Changing an antibody Fv against a bacterial cupin domain-containing protein

The target is a bacterial cupin domain-containing protein: MSFENKYEVTSFNADINEFKVQAIFNDSYSKEIQILMPKGSMMQEHSAPAPIIVQVLKGEIDFIIDNKANNLKEFDCIRVKANIAHSLIAKDNSIIRLSLFKNDTFSRVCSVKIKQ

The starting Fv, with heavy and light chains each numbered sequentially, is: VH: EVQLVQSGAEVKKPGASVKVSCKASGYNITYHIIYWVRQAPGQGLEWIGEILALYDFDNFNEKFKSRATLTVDTSTSTAYLELSSLRSEDTAVYYCARVNKEDYWGQGTLVTVSS VL: DIQMTQSPSSLSASVGDRVTITCKASQNIDDDLAWFQQKPGKAPKGLIRSASTLYSGVPSRFSGSGSGTDFTLTISSLQPEDFATYYCQQYYFSHRTFGQGTKVEIK

All structures and binding effects here are predicted by computation, and none is measured in a laboratory.

1. Could heavy T30L/light H95Q weaken the interaction with the target? Result: Unlikely; the pair is predicted to strengthen it. Heavy position 30, in CDR-H1, makes no lasting contact as either residue, and light position 95, in CDR-L3, only grazes target D104 before and after. Light Y91 even loses its backbone hydrogen bond to target N83, so the contacts do not explain the gain. Both changes carry forward in the best design so far.

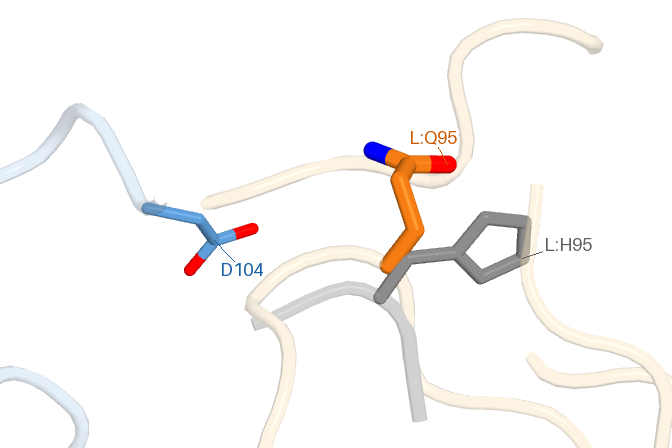
Light H95Q beside target D104, with the old side chain gray, the new one orange and the target's residues blue. Each close-up shows one of several predicted models, with close polar atoms joined by dashes; the description keeps to bonds found in a majority of the models.

2. How would you characterise the binding outcome of heavy L30I/H32R/N100D with light F93Y? Result: Impaired binding is predicted. Heavy N100, in CDR-H3, hydrogen-bonds to target S47, and D100 loses that contact. Heavy position 30 stays clear of the target, position 32 only skims it, and light Y93 adds target R108 to its packing against D104. The lost bond is a plausible cost, but this mutant cannot separate the four changes.

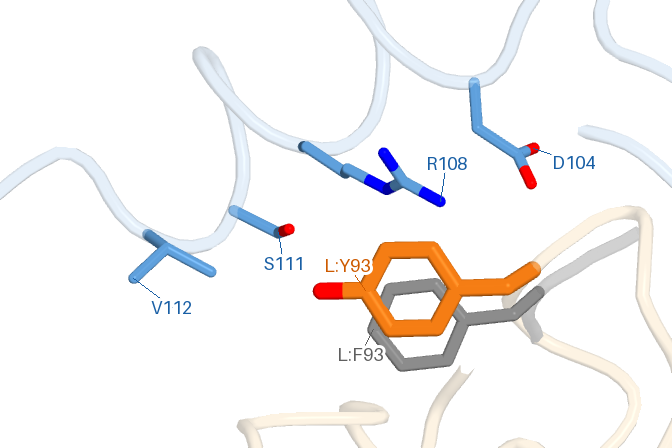
Light F93Y with target D104, R108, S111 and V112.

3. What happens to binding if we go with light R96F? Result: Predicted binding gets weaker. This CDR-L3 arginine hydrogen-bonds to the backbone of target P49, whereas phenylalanine has no side-chain donor and finds no stable contact. Light S94 also loses its backbone bond to target D104, and heavy F57 leaves target K102. New packing of light F93 against target P51 and N103 apparently does not compensate.

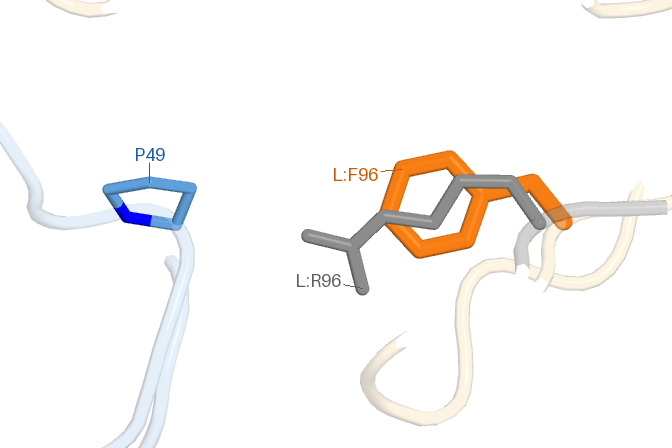
Light R96F beside target P49.

4. Could heavy N28G/D58E with light I29V/F93L weaken the interaction? Result: Unlikely; the mutant should strengthen it, according to the prediction. Heavy G28, heavy E58 and light V29 make no lasting contact. Light position 93 trades packing against target D104 for a backbone hydrogen bond to target N83, and light Y91 regains its own bond to N83. Heavy N59 gains a bond to the backbone of target P49, and heavy F57 reaches target K31. Meanwhile light S94 loses its bonds to target D104, and heavy Y55 its packing against target H46. The rearranged interface may suit the target better, though no single change can be credited. All four join the best design so far.

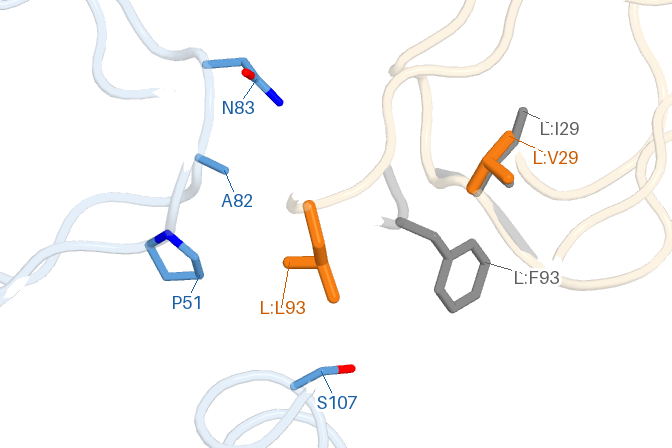
Light F93L/I29V with target P51, A82, N83 and S107, the old binder laid onto the new pose.

5. How would you characterise the binding outcome of heavy Y55G? Result: Severely impaired binding is predicted. This CDR-H2 tyrosine nestles among target V21, I33, M43, L98 and L100, hydrogen-bonds to target H46, and bonds through its backbone to target K31. With glycine, no reliable bound structure emerges. Removing the whole side chain probably leaves that hydrophobic pocket unfilled.

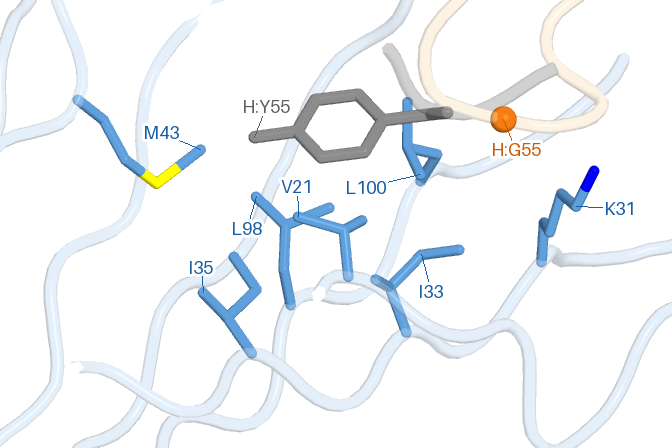
Heavy Y55G laid onto the earlier design's pose, among target V21, K31, I33, M43, L98 and L100.

6. What happens to binding if we go with heavy Y27L/F57Y and light D30E/R96S? Result: Predicted binding gets much weaker. Heavy F57, in CDR-H2, lies against target K31, P49, A50, L100 and K102, while Y57 keeps only P49 and L100. Light R96, now bonded to target N83, becomes a serine that falls short of the target. Heavy L52 and N59 lose target P49, and light Y91 loses its bond to target N83. Light E30 preserves the salt bridge to target K81, and heavy position 27 stays out of contact. Positions 57 and 96 are therefore the likelier causes, though neither is isolated.

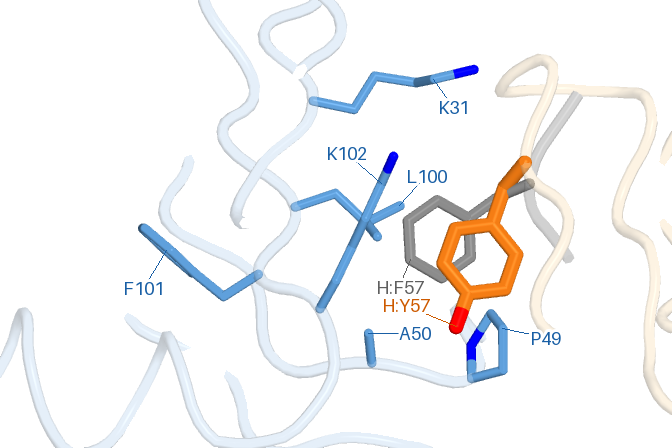
Heavy F57Y with target K31, P49, A50, L100 and K102.

7. Could heavy L54A weaken the interaction? Result: Yes, it likely weakens it greatly in the model. Heavy L54, next to Y55 in CDR-H2, rests against target M43 and H46. The alanine mutant cannot be placed on the target with confidence. A lone methyl group is probably too small to cover those two side chains.

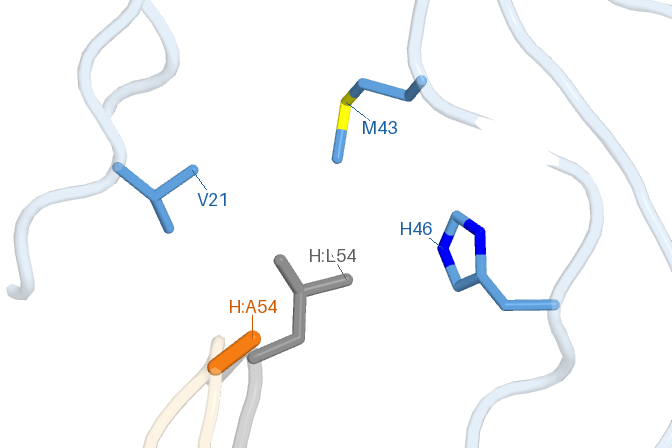
Heavy L54A laid onto the earlier design's pose, beside target V21, M43 and H46.

8. How would you characterise the binding outcome of heavy I33M/E50W/Y55K with light L93W? Result: Greatly impaired binding is expected, with no dependable model of the complex. In the best design so far, heavy I33 and E50 both press against target P49, and light L93 bonds through its backbone to target N83. Two tryptophans could crowd those sites, and lysine would bring a charge into the hydrophobic pocket that heavy Y55 occupies. Any of these could contribute.

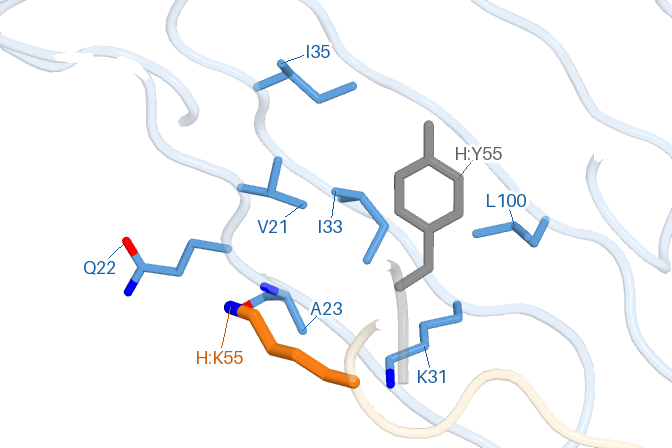
Heavy Y55K laid onto the earlier design's pose, with target V21, K31, I33, I35 and L100.

9. What happens to binding if we go with heavy L54E? Result: Predicted binding gets far weaker. Glutamate has the length that alanine lacks, yet it too gives no trustworthy bound structure in place of leucine's packing against target M43 and H46. Taken together, the two mutants suggest that this spot needs both bulk and nonpolar character.

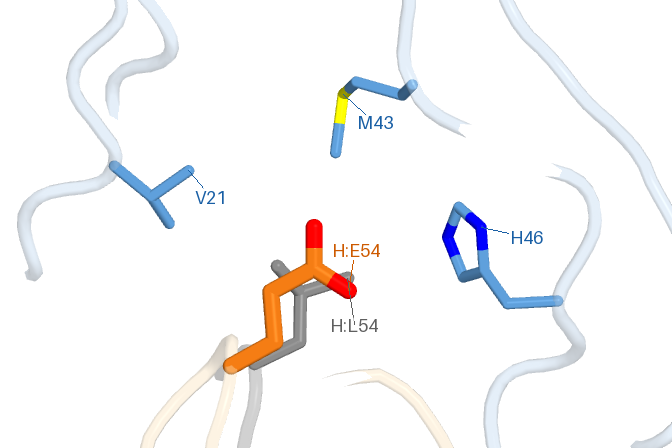
Heavy L54E laid onto the earlier design's pose, beside target V21, M43 and H46.

10. Could heavy Y31E weaken the interaction? Result: Yes, it is predicted to weaken it sharply. Heavy Y31, in CDR-H1, lies against target M43, Q44 and H46, sharing two partners with heavy L54. With glutamate the placement on the target becomes uncertain. A small charged group is probably a poor substitute for the broad face of the ring.

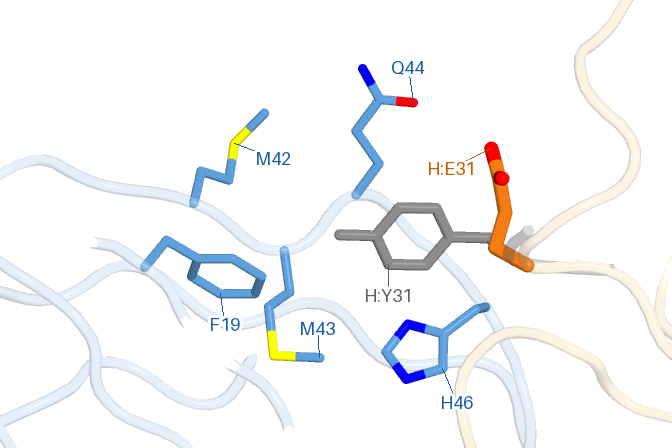
Heavy Y31E with target F19, M42, M43, Q44 and H46.

11. How would you characterise the binding outcome of light Y91F/L93V/S94G/R96Y? Result: Strongly impaired binding is predicted. Light Y91, L93 and R96 each hydrogen-bond to target N83, and all three bonds disappear. F91 only brushes N83, V93 moves against target N103, and G94 lacks the serine's bond to the backbone of target P49. Light Y96 bonds to that backbone instead, but heavy N59 loses its bond there, and heavy F57 leaves target K31 and K102. The combined loss of the CDR-L3 network around target N83 is a plausible cause.

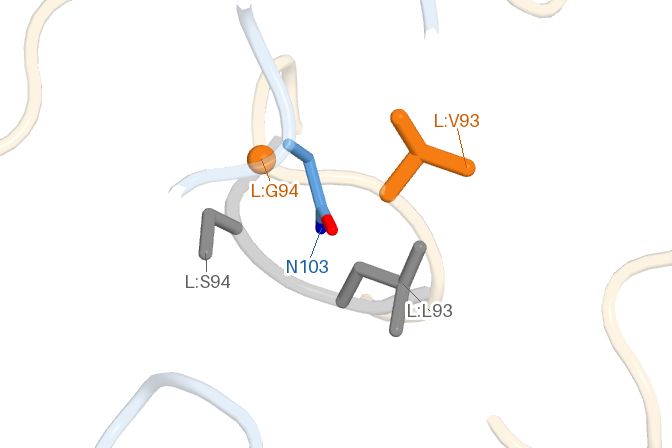
Light L93V/S94G near target N103, the old binder laid onto the new pose.

12. What happens to binding if we go with light D30M? Result: Binding is expected to get weaker. This CDR-L1 aspartate forms a salt bridge with target K81, and neutral methionine hardly reaches the lysine. Light S94 also loses its bond to the backbone of target P49. The charge pair appears useful, though losing it costs less than changing heavy Y31, L54 or Y55.

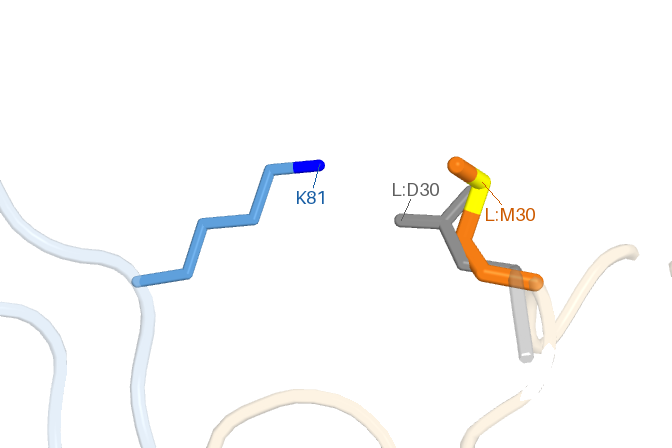
Light D30M beside target K81.

13. Could heavy Y27R/Y55L weaken the interaction? Result: Yes, the prediction is that it weakens it greatly. Heavy Y27 has no lasting target contact, whereas heavy Y55 fills the hydrophobic pocket and bonds to target H46. The mutant yields no convincing bound structure. Position 55 is the natural suspect, although arginine at 27 could also disturb CDR-H1.

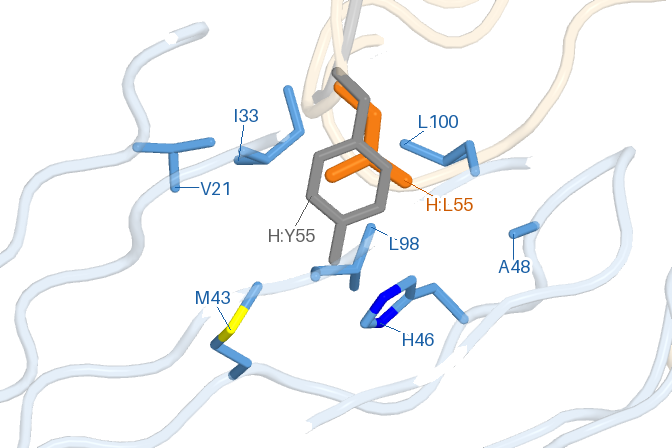
Heavy Y55L laid onto the earlier design's pose, with target V21, I33, M43, H46, L98 and L100.

14. How would you characterise the binding outcome of heavy Y55L alone? Result: Severely impaired binding is again predicted, with no reliable placement, so this change suffices without heavy Y27R. Leucine is hydrophobic, but it is shorter than tyrosine, has no flat ring and has no hydroxyl to offer target H46. The pocket seems to need more than a greasy side chain, although shape and hydrogen bonding are not tested separately.

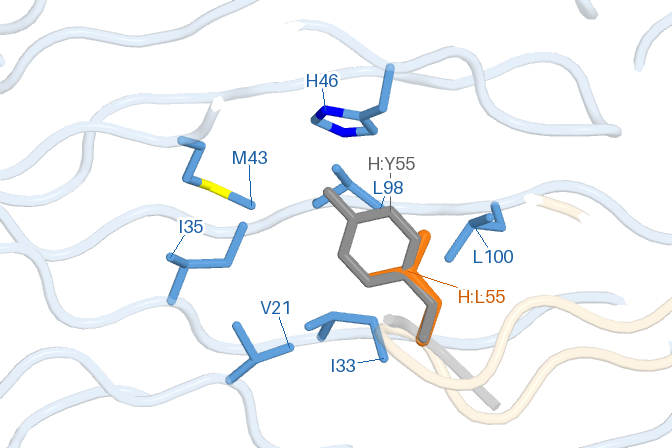
Heavy Y55L laid onto the earlier design's pose, among target V21, I33, I35, M43, H46, L98 and L100.

15. What happens to binding if we go with heavy N59V? Result: Predicted binding improves. This CDR-H2 asparagine hydrogen-bonds to the backbone of target P49, and valine packs against the proline instead, joining heavy I33, E50, L52 and F57. A compact nonpolar group plausibly suits the proline ring better than an amide, which must shed water to make its bond. The change is kept in the best design so far.

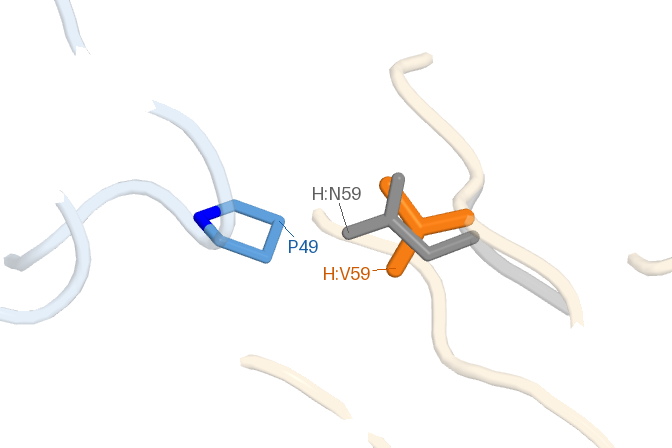
Heavy N59V beside target P49.

16. Could heavy Y31I/N100D with light S94R/R96I weaken the interaction? Result: Yes, it likely weakens it greatly, and the modelled complex is too uncertain to show new contacts. The mutant gives up the heavy Y31 ring against target M43, Q44 and H46, along with the side chains of light S94 and R96, which bond to target P49 and N83 respectively. Heavy N100 by now only grazes target S47. Changes at heavy 31 and light 96 are each predicted to be costly in earlier mutants, but their shares here are unknown.

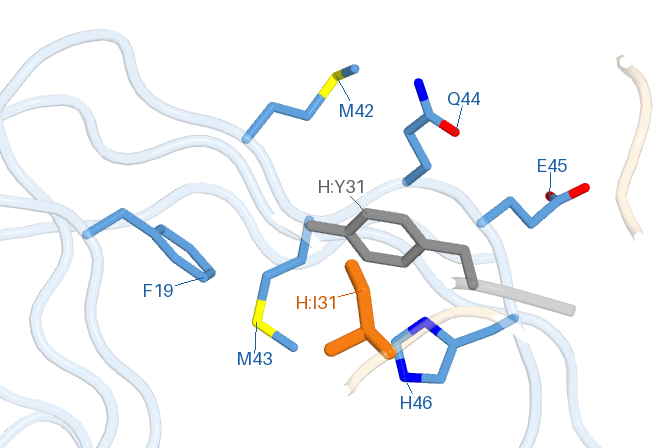
Heavy Y31I with target F19, M43, Q44, E45 and H46.

17. How would you characterise the binding outcome of heavy F57L? Result: Impaired binding is predicted. Leucine keeps target P49 and L100 but loses K31, A50 and K102, and heavy E50 and L52 also come away from P49. Heavy Y55 gains packing against target H46, and light L93 against target P51, apparently too little to compensate. Since tyrosine at 57 loses the same three partners in trial 6, the fit may depend on phenylalanine's particular shape.

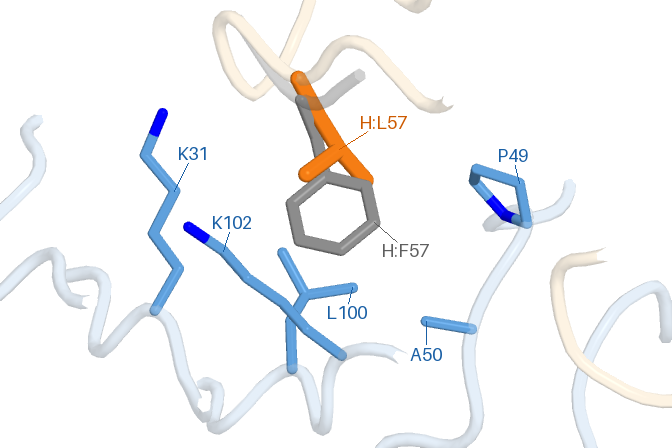
Heavy F57L with target K31, P49, A50, L100 and K102.

The best design overall is the mutant from trial 15, which carries heavy N28G/T30L/D58E/N59V and light I29V/F93L/H95Q. It is predicted to bind far better than the start, with a confidently modelled interface. Its sequence is: VH: EVQLVQSGAEVKKPGASVKVSCKASGYGILYHIIYWVRQAPGQGLEWIGEILALYDFEVFNEKFKSRATLTVDTSTSTAYLELSSLRSEDTAVYYCARVNKEDYWGQGTLVTVSS VL: DIQMTQSPSSLSASVGDRVTITCKASQNVDDDLAWFQQKPGKAPKGLIRSASTLYSGVPSRFSGSGSGTDFTLTISSLQPEDFATYYCQQYYLSQRTFGQGTKVEIK

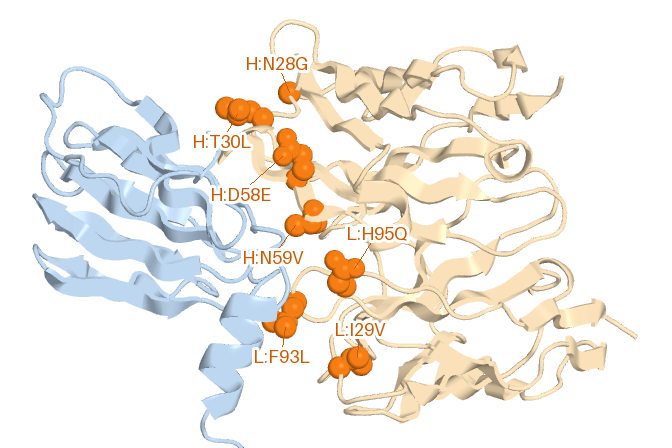
The whole final complex, with the target pale blue, the binder pale orange and the side chains that differ from the start as orange spheres.

The predictions favor a binder anchored by CDR-H2. Heavy 55 should be tyrosine, filling the pocket of target V21, I33, M43, L98 and L100 and bonding to H46. Beside it, target M43 and H46 are best covered by a sizeable nonpolar residue at heavy 54 (leucine) and a ring at heavy 31 (tyrosine). Target P49 favors close packing, supplied by heavy I33, E50, L52, phenylalanine at 57 and valine at 59. Heavy N59V is the only predicted gain traced to a single change.

Around that core, the predictions favor an acid at light 30 for target K81, arginine at light 96, and a CDR-L3 that bonds to target N83 through Y91, L93 and R96. Heavy D56 and K101 form salt bridges with target K31 and E45, though neither is tested by a change. The predictions argue against shrinking or adding charge at heavy 31, 54 and 55, against leucine in place of the rings at heavy 55 and 57, and against removing the side chains that pair with target K81 and N83.